Q: The surface this nanobody covers is a patch of helices and loops, mixing hydrophobic and charged side chains, on an FtsK gamma domain-containing protein from Candidatus Saccharibacteria.

The target is: MVAQPVQLDGKGGVVMDLSEGGDDKFKDAVRVVVERRKASTSMLQTRLGIGYQRAARIIEEMEERGIIGPQNGSKPRDVLISSPEELDELLAES

The starting nanobody is: QVQLQESGGGLVQAGGSLRLSCTASGRLFRFYAMGWFRQAPGKEREFVATVQWTNGSTDYADSVKGRFTISRDNAKNTVYLQMNSLKPEDTAVYYCAALDPLRPLRPSNFQYWGQGTQVTVSS

Predicted structure:
């Protein structure tokens, strides 16, 4: 029995767990970022009707999961999923 | 939409080493978190190791820490499990698994599974 899968707590490893009260806007946010080719907190605030801290946490999680590139000074972050179609393929959606 | 195939299993004496490989189909491999799981006869499948989506953090079951190392090579669409200091208790079928980057990293969320490779550790 695996009694304590501590990696699911989120304290030592960073995984947004939507099923355990993670951010329910995360998938919507990823789709907006991929469609707009832009990963910015202000855009997520406006498009999703969320506050700054929530948008910032979502952006940080996208970077950790390889959806967007790292912060690059004043330059835009790279959006690493190339299209909405590629996102659908990752999610096995049609 | 990823197909996984394990290899490298076999019979090895206690204290020995094996390296498992898992190759994946598709051009989107780099976006998946990868993991190894194992199942001994009559037991439930258990978590062994994960490597996160971006060549990032690794995590291990307590029973294998310090002995097993997970790694990935995105250019080759391959994830590895280096198993050192093997014990008879490590005898199991080992499965490679993958998880898309929009799901939480939990053992129960892994979506795609290989067919497994047998590892047998004799005393």
């Amino acid at each position: 029995m695996v009694a304590q899968p501590v990696q699911l707590d989120g304290k030592g490893g960073v995984v947004m767990d939507l099923s355990e009260g993670g951010d329910d806007k995360f998938k919507d946010a990823v789709r907006v970022v991929v469609e707009r080719r832009k990963a910015s907190t202000s855009m997520l605030q406006t498009r999703l009707g969320i506050g700054y801290q929530r948008a910032a946490r979502i952006i940080e999680e996208m970077e950790e999961r390889g959806i967007i590139g790292p912060q690059n000074g004043s330059k835009p972050r790279d959006v690493l999923i190339s299209s909405p179609e590629e996102l659908d393929e990752l999610l096995a959606e049609s | 939409q990823v197909q996984l195939q394990e290899s490298g299993g076999g019979l090895v004496q206690a204290g020995g080493s094996l390296r498992l490989s898992c190759t994946a189909s598709g051009r989107l491999f780099r976006f998946y978190a990868m993991g190894w799981f194992r199942q001994a006869p009559g037991k439930e499948r258990e978590f062994v190791a994960t490597v996160q989506w971006t060549n990032g953090s690794t995590d291990y079951a307590d029973s294998v820490k310090g002995r097993f190392t997970i790694s990935r090579d995105n250019a080759k669409n391959t994830v590895y499990l280096q198993m050192n200091s093997l014990k008879p208790e490590d005898t199991a079928v080992y499965y490679c698994a993958a998880l898309d980057p929009l799901r939480p990293l939990r053992p129960s969320n892994f979506q795609y599974w290989g067919q497994g490779t047998q590892v047998t550790v004799s005393s």

How do they meet?

A: Every structure and binding effect here is computed rather than measured. Numbering is sequential along each chain, not by an antibody scheme. The binder's CDR1 loop lies against target Glu86, Glu89 and Leu90, and CDR2 meets target Glu64 and Arg65. CDR3 hydrogen-bonds to that arginine's backbone and reaches target Val30 and Leu91.

Q: Is the Arg27Tyr, Leu102Tyr, Pro104Ala variant a weaker or stronger partner?

A: Much weaker, the predictions say. Arg27 forms salt bridges with target Glu86 and Glu89, Leu102 nestles against target Phe26, Val30 and Leu91, and Pro104 is peripheral. The variant cannot be placed reliably, so no single replacement takes the blame.

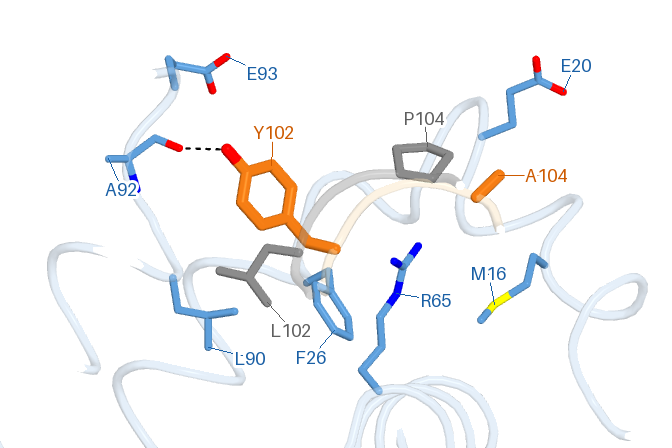
Leu102Tyr and Pro104Ala near target Phe26 and Arg65, with old side chains gray, new ones orange and target residues blue. The close-ups each come from a single predicted structure, whose polar contacts are dashed; the text goes by what most predictions agree on, which may be fewer bonds.

Q: Does Leu105Ile with Arg106Met improve binding, or is it a liability?

A: It's a predicted liability. Leu105 has no steady contact, while Arg106 pairs with target Asp17. Methionine cannot form that salt bridge, but with no dependable structure the cause stays open.

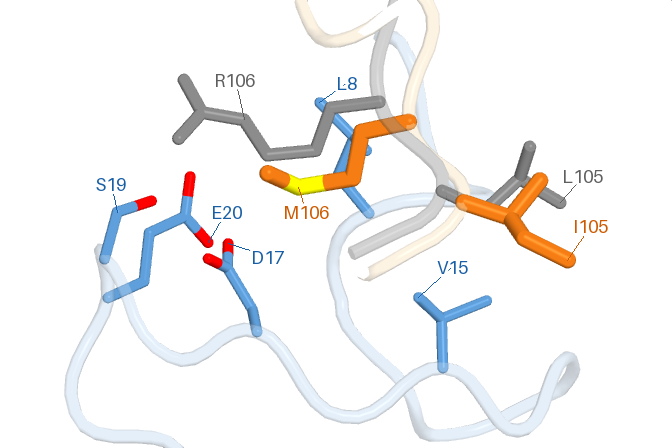
Leu105Ile and Arg106Met, overlaid on the earlier pose, near target Asp17 and Glu20.

Q: Is binding better after Arg27Pro, Leu28Phe and Pro104His?

A: No, it's modelled as far worse. Proline removes Arg27's charge, phenylalanine may crowd Leu28's place against target Glu86, Glu89 and Leu90, and Pro104 has little contact to lose. The new pose is uncertain.

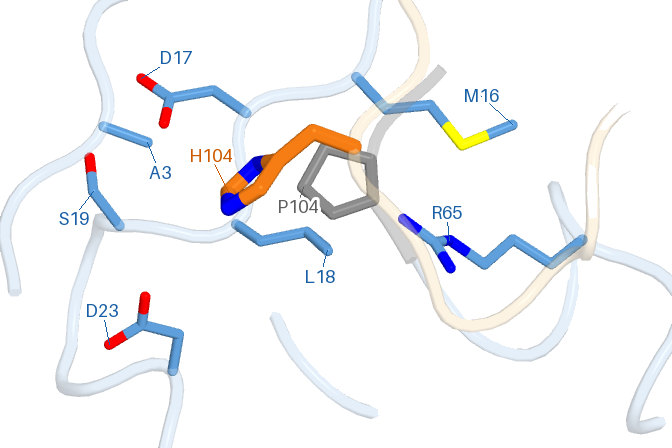
Pro104His near target Leu18, Ser19 and Arg65.

Q: Would a Tyr32Thr variant lose grip?

A: Yes, its expected grip loosens greatly, leaving no trustworthy pose. In CDR1, Tyr32 rests on target Leu90, and threonine is probably too short to cover that hydrophobic side chain.

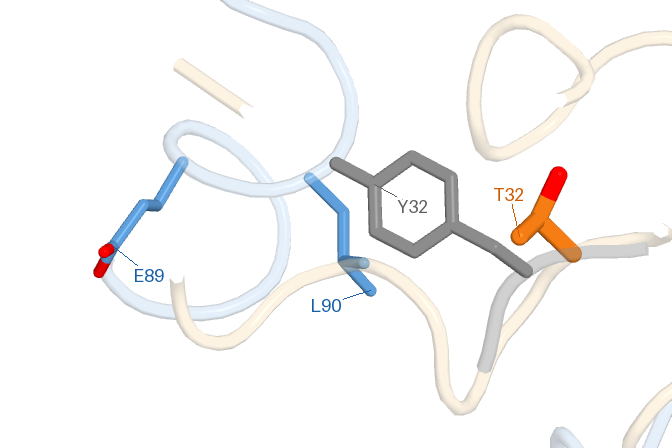
Tyr32Thr, overlaid on the earlier pose, near target Glu89 and Leu90.

Q: Does Phe31Leu enhance affinity over the parent sequence, still the starting design?

A: Yes, predicted affinity rises, and this becomes the parent sequence. Phe31 presses on target Leu80, Ile81 and Leu90, which leucine only brushes. The smaller residue may let the binder resettle: Gln52 and Leu102 gain hydrogen bonds to target Glu64 and Arg65, respectively, although Arg27 loses its bridge to target Glu86.

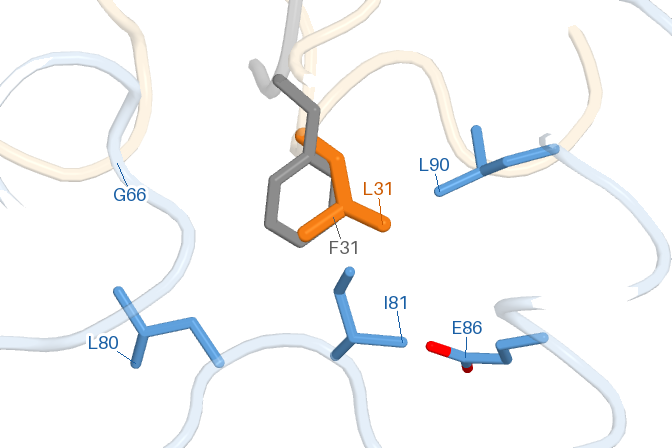
Phe31Leu near target Leu80, Ile81 and Leu90.

Q: True or false: the Thr54Ser, Asp100Asn variant and the parent sequence bind about equally?

A: False; it's computed to bind far better, and both replacements stay. Ser54 eases off target Gly66 and Leu80. Asp100 barely reaches target Ser94, whereas Asn100 lies against it and hydrogen-bonds to target Leu90's backbone. Shedding negative charge beside an acidic helix plausibly helps, but the pose shifts and neither replacement is tested alone.

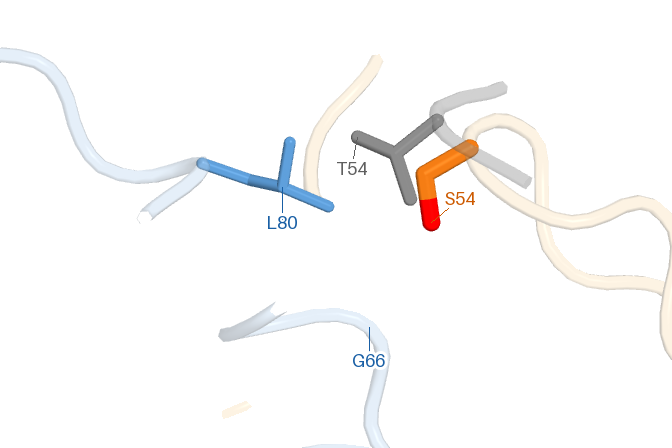
Thr54Ser near target Gly66 and Leu80.

Q: Do Leu28Ile and Ser108Pro make a weaker or stronger partner?

A: Weaker, it appears from the model. Ile28 keeps leucine's target partners, and position 108 has no steady contact either way. The pose moves, but the contacts don't explain the loss.

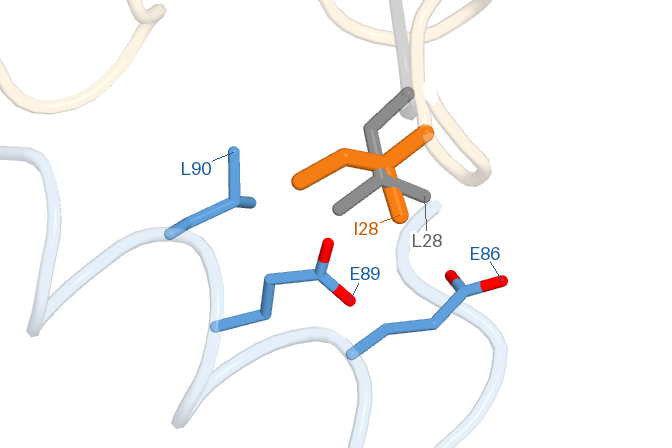
Leu28Ile near target Glu86, Glu89 and Leu90.

Q: Is Trp53Gly with Asn55Gly an improvement or a liability?

A: Neither; it's predicted to be neutral and isn't kept. These CDR2 residues seem to have little to lose: Trp53 now lacks a steady contact, and Asn55 only grazes target Glu63.

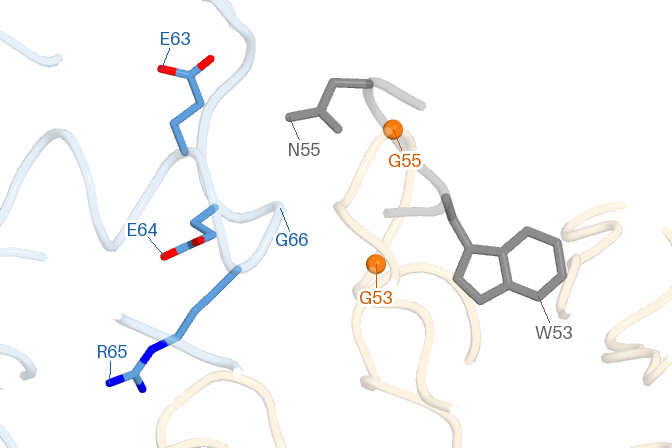
Trp53Gly and Asn55Gly near target Glu63 and Glu64.

Q: Is binding better after Leu105Ile alone?

A: Not better; essentially unchanged in the model, so the parent sequence stands. Position 105 trades a faint touch on target Met16 for packing against target Arg65. This points toward Arg106Met as the second round's problem, though the parent sequence differs.

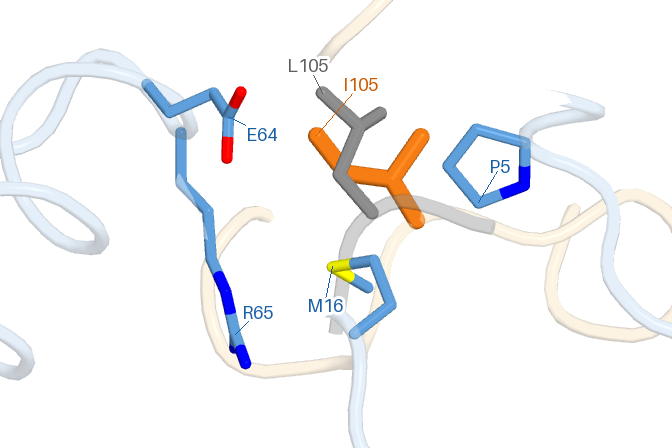
Leu105Ile near target Met16 and Arg65.

Q: Would Trp53Gly alone loosen the grip?

A: No, the expected grip stays about the same, and it isn't adopted. Neither residue steadily engages the target. Binder Arg30 gains a salt bridge to target Glu86 while Leu31 leaves target Leu80, perhaps an even trade.

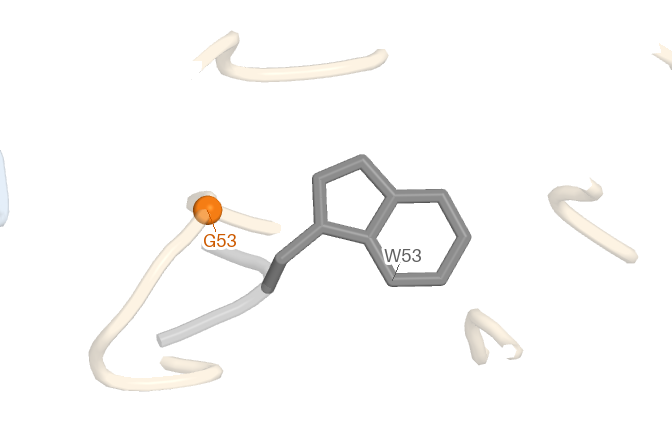
Trp53Gly, with no target residue close enough to draw.

Q: Do Met34Ile, Gln52Val and Arg106His enhance affinity?

A: Yes, computed affinity improves, and all three join the parent sequence. Position 34 stays off the interface. Val52 and His106 give up hydrogen bonds to the backbones of target Glu64 and Asp17, though His106 still meets target Met16. Meanwhile, Ser54 bonds to target Gly66's backbone and Leu105 settles against target Arg65, so the benefit may be indirect.

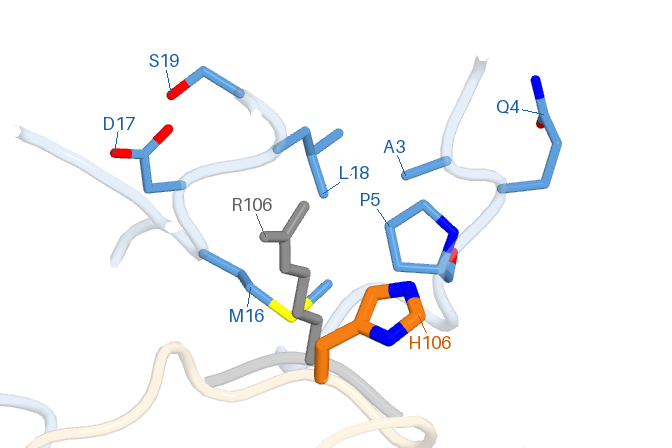
Arg106His near target Met16 and Asp17.

Q: True or false: Ser54Arg, Ser57Lys and Asn100Ile leave binding about equal?

A: False; predicted binding is far worse. Arg54 and Lys57 gain salt bridges to target Glu86 and Glu64, but Ile100 loses asparagine's hydrogen bond, and Leu28 and Tyr32 slip off target Leu90. The new charge pairs apparently cannot compensate.

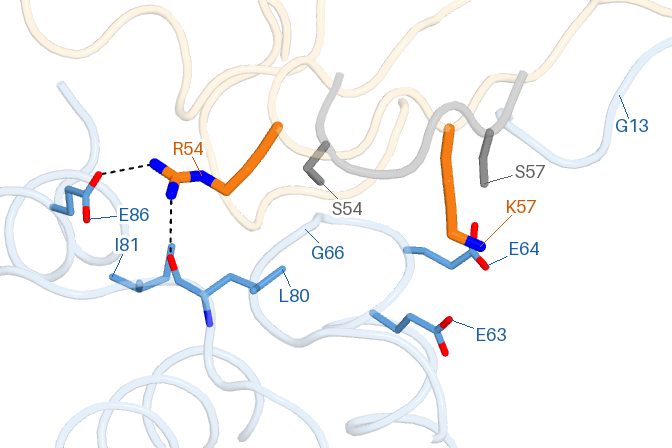
Ser54Arg and Ser57Lys near target Glu64, Leu80 and Glu86.

Q: Is the Leu102Asp, Arg103Tyr variant a weaker or stronger partner?

A: Much weaker, by prediction, with no reliable pose. Leu102 now sits among target Val30, Leu87, Leu90 and Leu91, where burying a charge is probably costly. Replacing Arg103, which contacts target Arg65 and Ser94, may also matter.

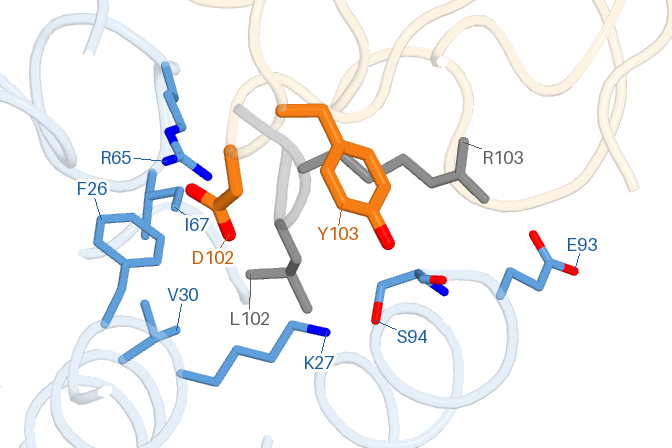
Leu102Asp and Arg103Tyr, overlaid on the earlier pose, near target Val30, Arg65 and Ser94.

Q: Do Leu28Tyr, Asn100Lys and Pro104Leu improve binding, or are they a liability?

A: Together they're a severe predicted liability. The original residues touch target Leu90 from positions 28 and 100, and target Gly21 from 104. Larger side chains may not fit, though no credible pose confirms that.

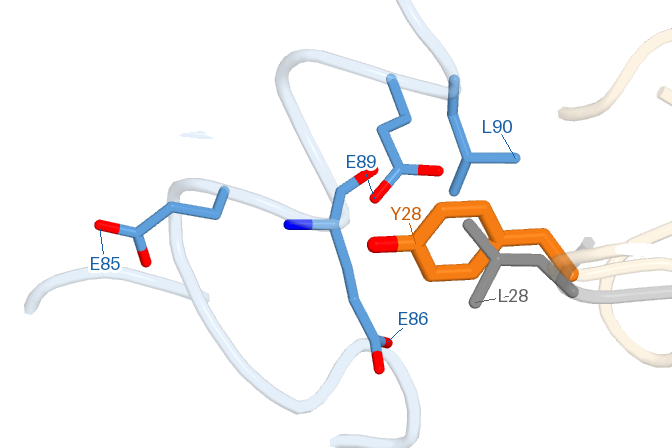
Leu28Tyr, overlaid on the earlier pose, near target Glu86, Glu89 and Leu90.

Q: Is binding better after Thr58Leu and Asp59His?

A: Not better; it's modelled as comparable, and neither is kept. Hydrogen bonds to the backbone of target Leu8, Asp9 and Gly10 disappear, suggesting that this loop contributes little.

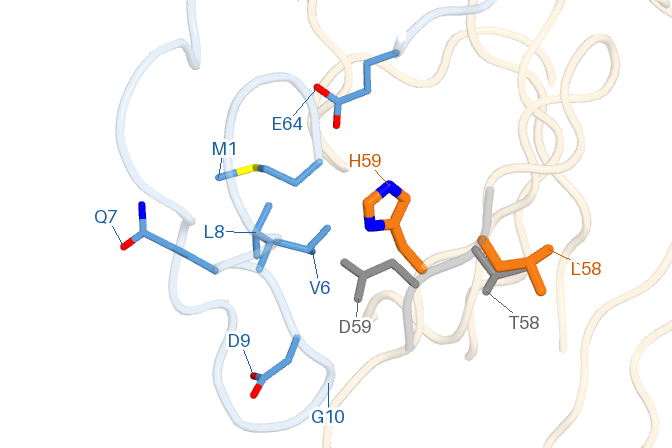
Thr58Leu and Asp59His near target Leu8, Asp9 and Gly10.

Q: Would a Tyr32Leu, Leu102Trp, His106Val variant lose grip?

A: Yes, its computed grip loosens sharply, and its placement is uncertain. Tyr32's ring no longer covers target Leu90, tryptophan may overfill Leu102's hydrophobic site, and His106's contact with target Met16 is at risk.

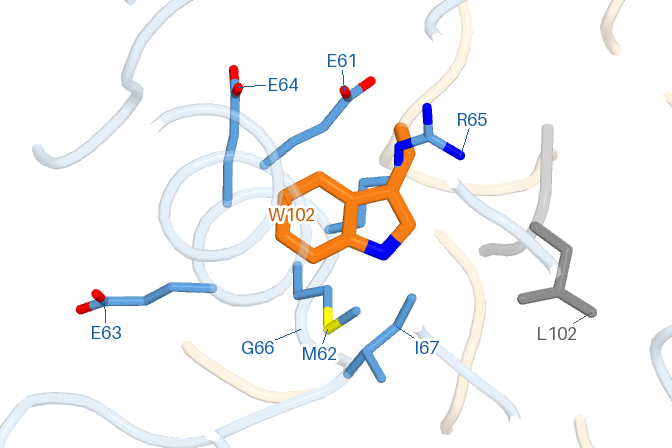
Leu102Trp, overlaid on the earlier pose, near target Arg65 and Ile67.

Q: Do Pro104Gln and Tyr112Asn enhance affinity?

A: No, predicted affinity is comparable, so the parent sequence stays. Where proline simply rests on target Gly21, glutamine hydrogen-bonds to it and to target Asp17. Losing Tyr112's bond to target Glu93 may offset that.

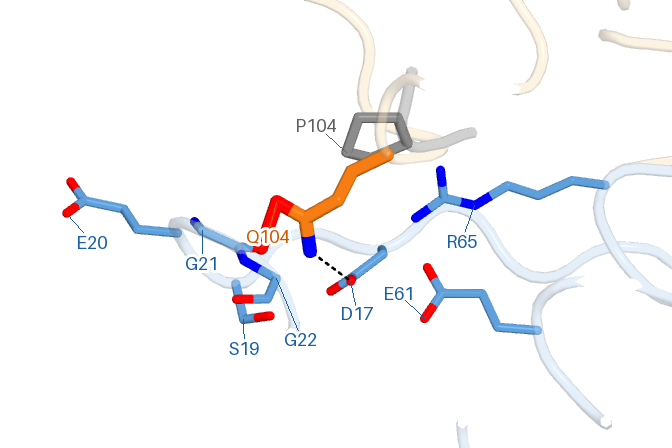
Pro104Gln near target Asp17, Gly21 and Gly22.

Q: Which design comes out best?

A: The one carrying Phe31Leu, Met34Ile, Gln52Val, Thr54Ser, Asp100Asn and Arg106His, predicted to bind far better than the start.

Its sequence is: QVQLQESGGGLVQAGGSLRLSCTASGRLFRLYAIGWFRQAPGKEREFVATVVWSNGSTDYADSVKGRFTISRDNAKNTVYLQMNSLKPEDTAVYYCAALNPLRPLHPSNFQYWGQGTQVTVSS

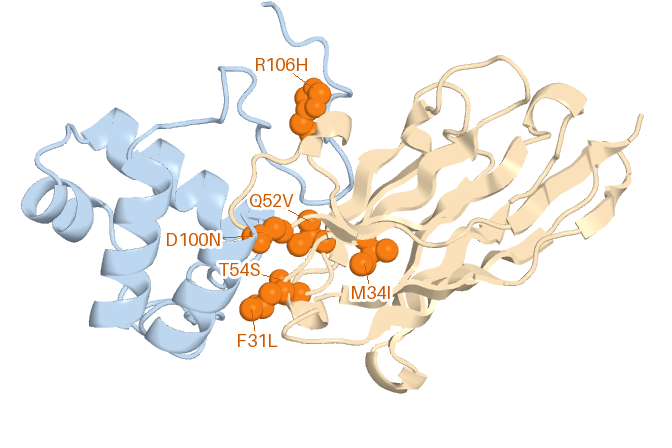
The final complex, with the target pale blue, the binder pale orange and changed side chains as orange spheres.

Q: What does this target want from a binder?

A: The predictions favor hydrophobic cover around target Leu90, supplied by binder Leu28, Tyr32, Pro101 and Leu102, with backbone hydrogen bonds from positions 101 to 103 to target Arg65. Single replacements support tyrosine over threonine at 32 and leucine over phenylalanine at 31. Neutral Ser54 and Asn100, both bonding to the target's backbone, are favored as a pair, while positions 53 and 105 tolerate the changes tried.

Combined replacements argue, less directly, against aromatic residues at 28, aromatic or acidic ones at 102, and giving up Asn100 or Arg27, which pairs with target Glu89. They also disfavor adding salt bridges at the expense of the contacts around target Leu90.